# Substitutions in a minibinder against a nucleoside-triphosphatase

The site on nucleoside-triphosphatase ENT58_04365, from the TACK group, posed a problem of mixed chemistry. Its helices presented aromatic and aliphatic side chains among carboxylates, lysines and asparagines, so a binder had to cover nonpolar surface while accommodating groups that are costly to remove from water.

Target sequence: MIIAITGRPGIGKSTVCLKVIDLLRNKGFKVGGVICPEIRECGVRVGFKVLDLISGKEGLLAHVKYSSPFTVGKYFVQLESFESVAIPALEDALNNADVIIFDEIGPMELKSKKVLDLLSFISNNVNKPLLIVVHWKIGSSIRNIISGDYQIFEVTFENRNTLPMLIFKLIVGGLKNGLA

Starting 70-residue minibinder: MKFEVEFESKKEAVAAIQMLIKELLELRKRAKTDPDAAILYAAHSRVRFSLLDSFLEQMRENGNGGKLSQ

Predicted complex (target, then binder):
């Protein structure tokens, strides 16, 4: 089972994802994978980190200050730092989680062939629920990573408060049916 | 130096990759305090990515039209 969330920047995709994580954890499910929160200084976004949902380890995904050969807009992508957290996080989730989260498949994360290959392997060959957040510019290119069937939800003002429970129920229903 | 490994099925190949990933998790824990384990982790980590790359390439070829082709 693969569930994708998309929508325009600022609509609340990551908030929906975080609410699903909380609902799953409250029911006693082990949640693994990664999320990529913003780094803000004085109200200004200056970068992104990567967080391992099992271990709580963090690393730098991208920043405006730390020069690198890989850029997306004003951000320098910290590929080695990102991989040092994301690869162990996905592998730990594969073996030790009930549900795997990846927030977000976007232009920054796409710089890592290693992370994308591992995510492609998991999504196509492992029988665990996967919730992914997809950057709005990626669109149908997600098929280069996810070749199997998936359900996709666009987050809107109208649905962002109801989507977390819907997605939670879909994931739990899939787990109870022995799709794990 | 390159080696080739043959599997009788996709299911067998997937199981082998999952087993290697499981072993890498344990080796990574040891590598935090054991320099010899750190050397082994680095070597086995390269094997994991080589197997993933080959596996995904073969699945793309059998599936015809995957964007992971080179």
């Amino acid at each position: 089972m693969i569930i994708a969330i998309t929508g325009r920047p600022g609509i609340g995709k990551s908030t929906v994802c975080l609410k699903v994580i909380d609902l799953l954890r409250n029911k006693g499910f082990k949640v693994g994978g990664v999320i990529c929160p913003e780094i803000r200084e004085c109200g200004v976004r200056v970068g992104f980190k990567v967080l391992d949902l099992i271990s709580g380890k963090e690393g730098l995904l991208a920043h405006v200050k730390y020069s690198s050969p890989f850029t997306v807009g004003k951000y320098f992508v910290q590929l080695e730092s990102f991989e040092s957290v994301a690869i162990p996080a996905l592998e730990d989730a594969l073996n030790n989680a009930d549900v795997i989260i990846f927030d977000e498949i976007g232009p920054m994360e796409l710089k890592s062939k290693k992370v994308l290959d591992l995510l492609s392997f998991i999504s196509n060959n492992v029988n665990k629920p996967l919730l992914i957040v997809v950057h709005w510019k990626i669109g149908s290119s997600i098929r280069n990573i996810i070749s199997g069937d998936y359900q996709i939800f666009e987050v809107t003002f109208e649905n962002r408060n109801t989507l977390p429970m819907l997605i939670f129920k879909l994931i739990v229903g899939g787990l109870k049916n022995g799709l794990a | 130096m390159k080696f080739e490994v043959e599997f009788e099925s996709k299911k067998e190949a997937v199981a082998a990759i999952q087993m290697l990933i499981k072993e890498l998790l344990e080796l990574r824990k040891r590598a935090k305090t054991d320099p010899d384990a750190a050397i082994l982790y680095a070597a086995h980590s390269r094997v994991r990515f080589s197997l993933l790359d080959s596996f995904l390439e073969q699945m793309r070829e059998n599936g015809n039209g995957g964007k992971l082709s080179q």

All structures and outcomes described here came from computation, and no affinity was measured. Each candidate was compared with its parent, the best design up to that point.

## Helix 1 and its partners on helix 2

The binder substitutions I17M and F49A were together predicted to weaken binding. In the parent, Ile17 lay against target Phe121, and Phe49 against target Ile87 and Lys114. The candidate could not be placed reliably on the target. Losing the aromatic ring or introducing a more flexible methionine may have loosened the packing, but the two effects were not separated.

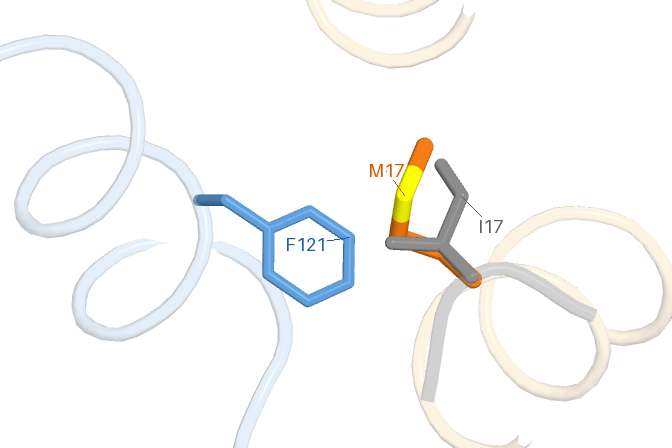
Binder substitution I17M beside target Phe121, with the old side chain in gray, the new one in orange and the target in blue. Dashes in these pictures mark polar contacts in a single prediction; the text goes by what most predictions agree on, which may be fewer bonds.

R28P was expected to reduce affinity. Binder Arg28 had rested on target Pro88, and the proline variant gave no dependable binding geometry. Proline lacks a backbone amide hydrogen, so it may have distorted helix 1 as well as removing that contact.

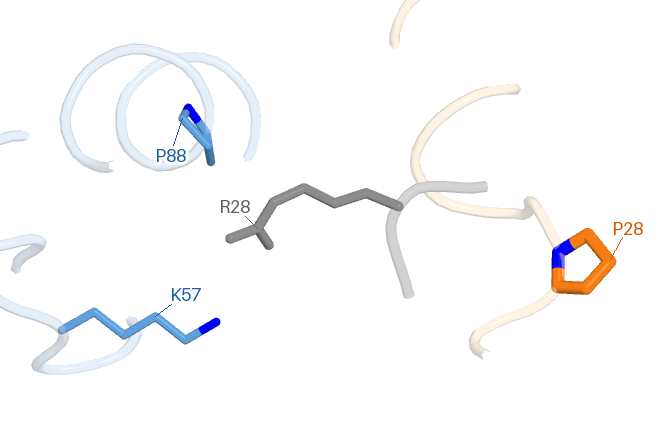
R28P laid onto the parent's pose, with target Lys57 and Pro88.

Combining K32L with R48F was predicted to weaken binding. The first substitution removed a positive charge near target Lys57, and the second removed a salt bridge to target Glu91. With the resulting pose uncertain, the contacts did not establish which change was responsible, or why.

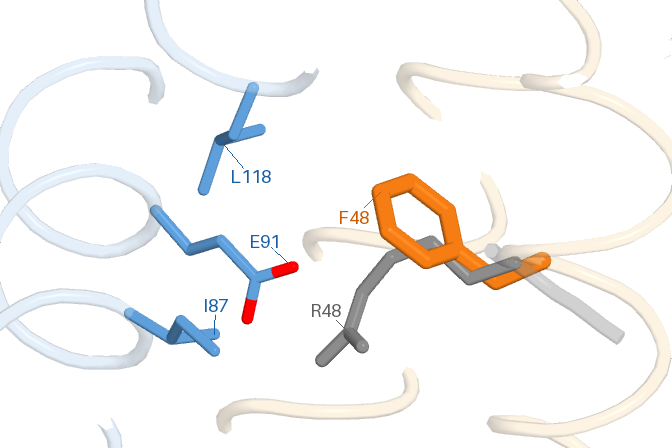
R48F superimposed on the parent's pose, with target Ile87, Glu91 and Leu118.

A candidate carrying V14A and R28Q was expected to reduce affinity. Binder Val14 had contacted target Phe121 and Asn125, while binder Arg28 met target Pro88. Shorter side chains plausibly covered less of both areas, although no trustworthy complex was available to confirm this.

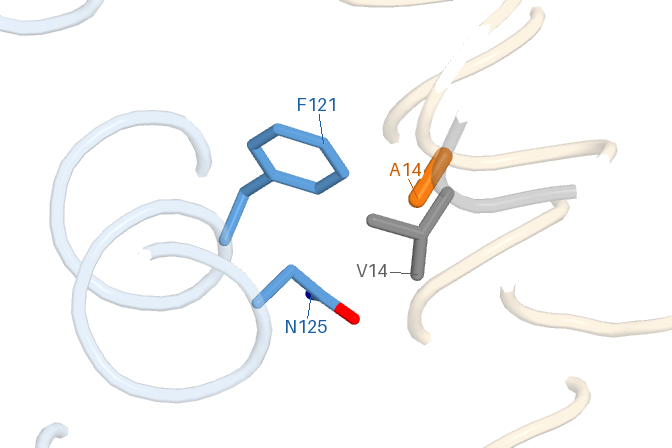
V14A beside target Phe121 and Asn125.

## Helix 2 opposite target Phe121 and Asn125

On its own, F55R was predicted to weaken binding greatly. The ring of binder Phe55 had packed against target Phe121 and Asn125, and its replacement left the binder without a well-defined placement. A flexible, charged side chain was probably a poor substitute for an aromatic face on this largely nonpolar patch.

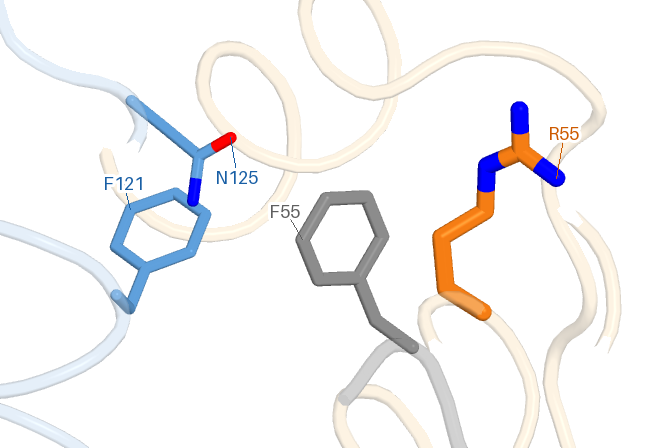
F55R laid onto the parent's pose, with target Phe121 and Asn125.

F55H with K67R was expected to reduce affinity sharply. Binder Lys67 had no persistent target contact, which made the loss of Phe55 the likelier cause. Histidine is aromatic but smaller and more polar, suggesting that a ring alone was insufficient beside target Phe121. The candidate's pose was unresolved, and the starting design remained the parent.

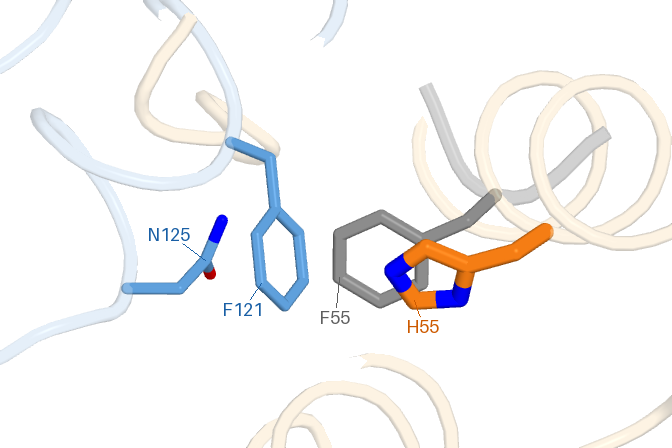
F55H superimposed on the parent's pose, with target Phe121 and Asn125.

## The target-facing side of helix 1

L25G was predicted to strengthen binding greatly. Binder Leu25 had pressed against target Glu91, Asp92 and Asn95, whereas glycine only grazed the latter two. Elsewhere, the backbone of binder Ile21 gained a hydrogen bond to target Asn95, and binder Arg28 gained a salt bridge to target Asp92. Glycine usually destabilizes helices, but removing a bulky hydrophobe from this polar surface apparently let its neighbors engage. This candidate became the parent.

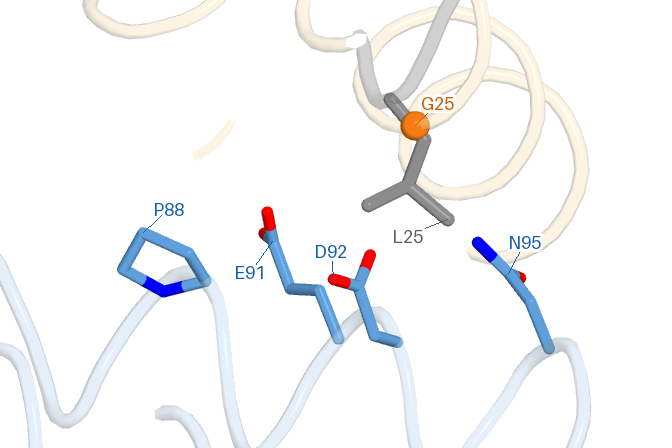
L25G with target Pro88, Glu91, Asp92 and Asn95.

Together, V14K and I17T were expected to reduce affinity markedly. Both original binder residues had contacted target Phe121, with Val14 also reaching target Asn125. No reliable arrangement emerged for the candidate. A charge and a hydroxyl group probably suited the target's ring less well than the hydrocarbons they replaced.

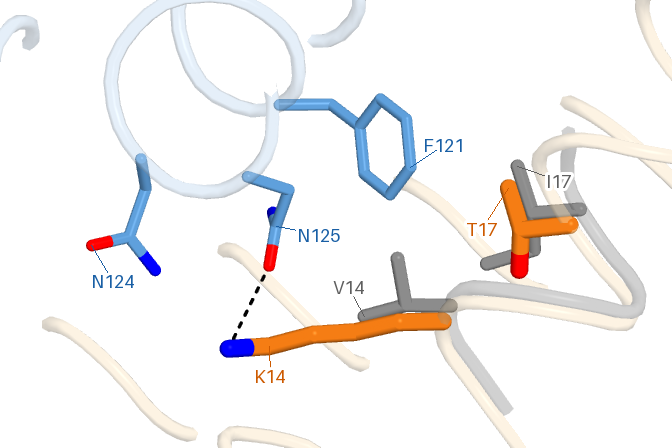
V14K and I17T with target Phe121, Asn124 and Asn125.

## The target helix from Asp117 to Asn125

The pair L56N and L68H was predicted to strengthen binding. Binder Leu56 had lain against target Asp117 and Ser120, and asparagine instead formed a hydrogen bond to the backbone of target Asp117. Binder position 68 made no lasting contact before or after. The new hydrogen bond was therefore a plausible explanation, although L56N was not tested alone. Both substitutions were carried forward.

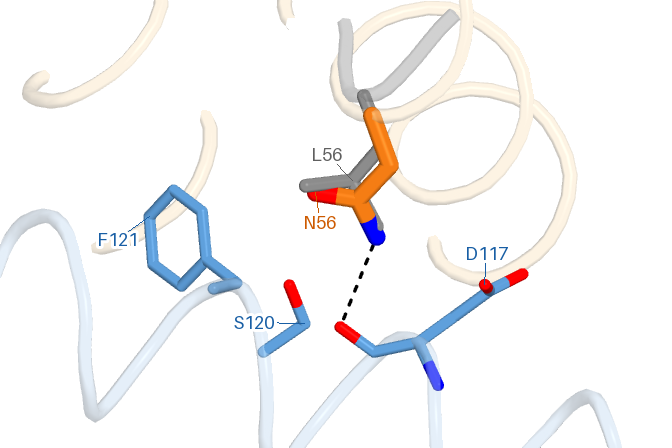
L56N with target Asp117, Ser120 and Phe121.

V14N combined with I17M was predicted to weaken binding substantially. Binder Asn14 kept the contact with target Asn125 but lost that with target Phe121, against which binder Met17 still packed. Binder Ile21 also reached the ring, while binder Arg48 lost its packing on target Glu91. Poorer nonpolar coverage from position 14 may have contributed, but an effect of methionine could not be excluded.

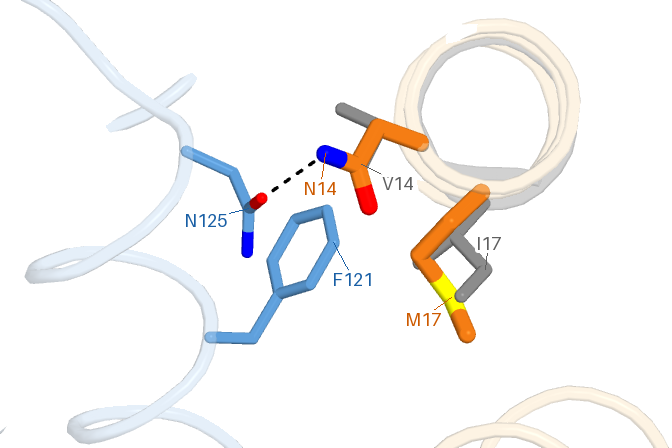
V14N and I17M beside target Phe121 and Asn125.

## The charged borders of the site

Introducing R28F and F49Y was expected to reduce affinity greatly. In the parent, Arg28 formed salt bridges with target Glu91 and Asp92; phenylalanine preserved only the packing on target Pro88. Binder Tyr49 stayed against target Lys114 but lost target Ile87. New contacts from binder Ile21 to target Phe121 and, through a hydrogen bond, from binder Tyr41 to target Glu91 apparently failed to offset the lost charge pairing and nonpolar contact.

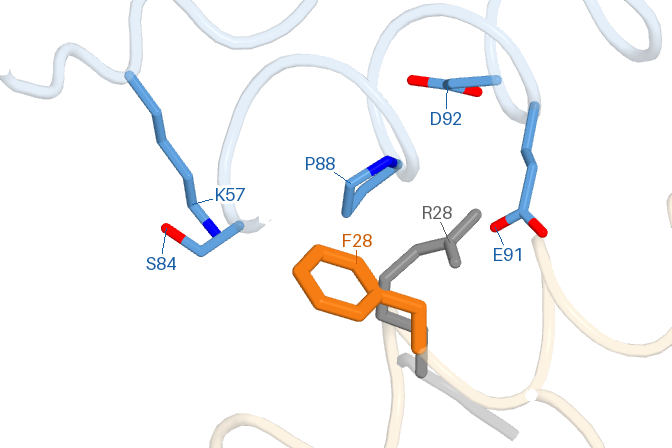
R28F with target Lys57, Ser84, Pro88, Glu91 and Asp92.

D53E and N56D were jointly predicted to weaken binding. Binder Glu53 touched target Lys113 without retaining the salt bridge made by aspartate. Binder Asp56 lost the backbone hydrogen bond to target Asp117 and placed a negative charge beside that residue's carboxylate. Binder Arg60 also came close to target Lys113, so repulsion may have compounded the loss of polar bonds.

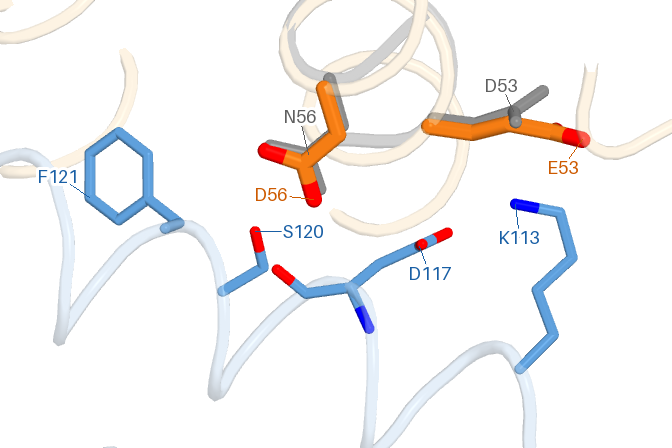
D53E and N56D with target Lys113, Asp117, Ser120 and Phe121.

## The nonpolar center and its flanks

Pairing I17M with I21G was expected to reduce affinity severely. Binder Ile17 had contacted target Phe121, while binder Ile21 packed against target Glu91 and Leu94 and bonded through its backbone to target Asn95. The candidate's position on the target was uncertain. Glycine may have left a gap and loosened the helix, though its effect was not isolated from that of methionine.

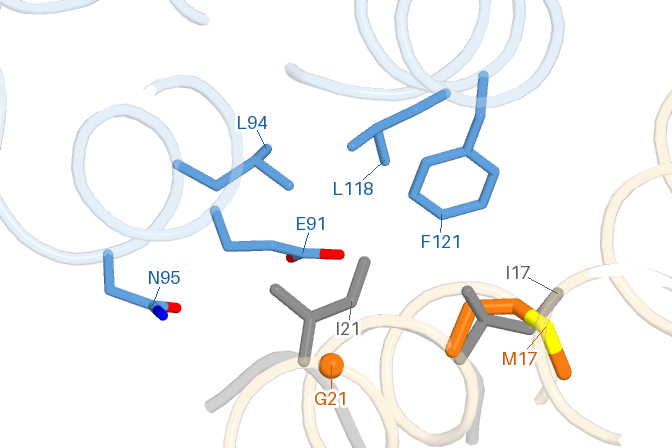
I17M and I21G with target Glu91, Leu94, Asn95, Leu118 and Phe121.

L24A with D53S was expected to enhance affinity. Binder Asp53 had formed a salt bridge with target Lys113 but sat near the like-charged target Asp117. Serine engaged the same lysine through a hydrogen bond, presumably without that repulsion. Binder position 24 only brushed target Glu91 in either form. Binder Ile21 gained contact with target Phe121, and binder Leu52 lost contact with target Leu118. Neither substitution could be credited alone, and both entered the parent.

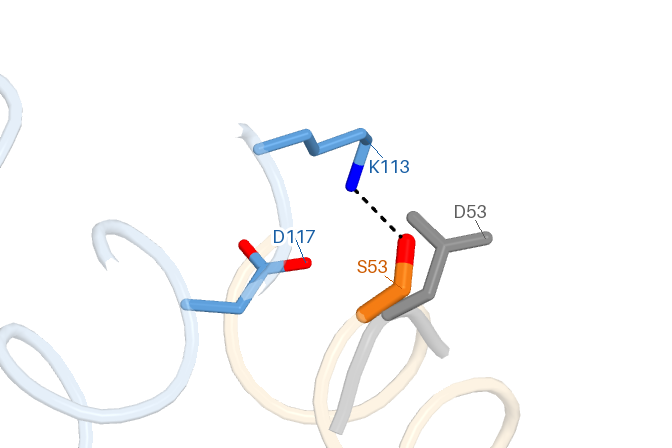
D53S with target Lys113 and Asp117.

R48I was predicted to leave binding essentially unchanged. The salt bridge to target Glu91 gave way to a glancing contact. Binder Phe49 and Leu52 both gained packing against target Leu118, while binder Ile21 lost its contact with target Phe121. Either the salt bridge contributed little or repacking compensated for it. The parent was retained.

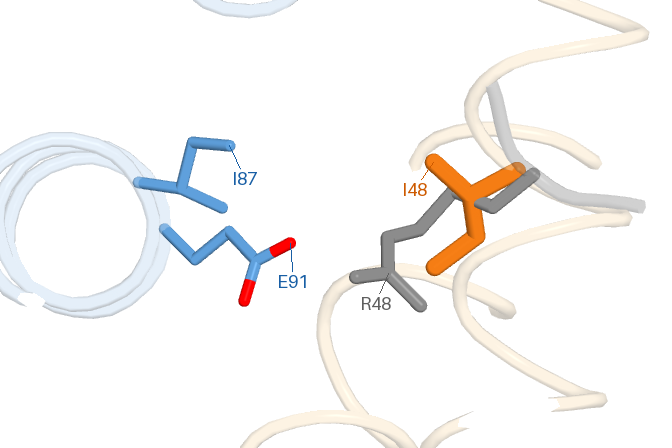
R48I with target Ile87 and Glu91.

## The interface as a whole

The best design overall carried L24A, L25G, D53S, L56N and L68H. Together these were predicted to strengthen binding greatly relative to the starting design, and the interface was modelled with confidence.

Final sequence: MKFEVEFESKKEAVAAIQMLIKEAGELRKRAKTDPDAAILYAAHSRVRFSLLSSFNEQMRENGNGGKHSQ

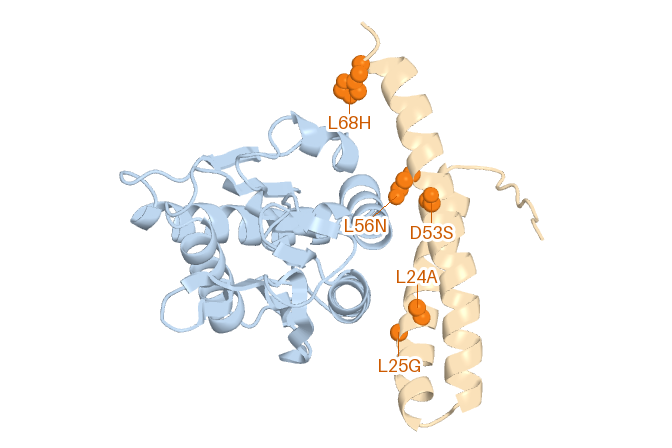
The final complex, with the target in pale blue, the binder in pale orange and side chains that differ from the start as orange spheres.

The predictions favored a nonpolar cluster around target Phe121, built from binder Val14, Ile17, Ile21, Leu52 and Phe55 with Gln18 alongside, and with binder Phe49 covering target Ile87 and Lys114. The evidence for phenylalanine at binder position 55 was direct. Support for positions 14, 17, 21 and 49 came only from paired substitutions, and positions 18 and 52 were not varied.

At the polar borders, the predictions favored glycine over leucine at binder position 25, and arginine at 28 to pair with target Glu91 and Asp92. Neutral hydrogen-bonding side chains at binder positions 53 and 56 appeared to suit target Lys113 and Asp117, while binder position 48 accepted arginine or isoleucine. The changes to avoid, by these predictions, were polar or charged replacements in the cluster around target Phe121, truncation of the packing side chains, proline within helix 1, and negative charge beside target Asp117.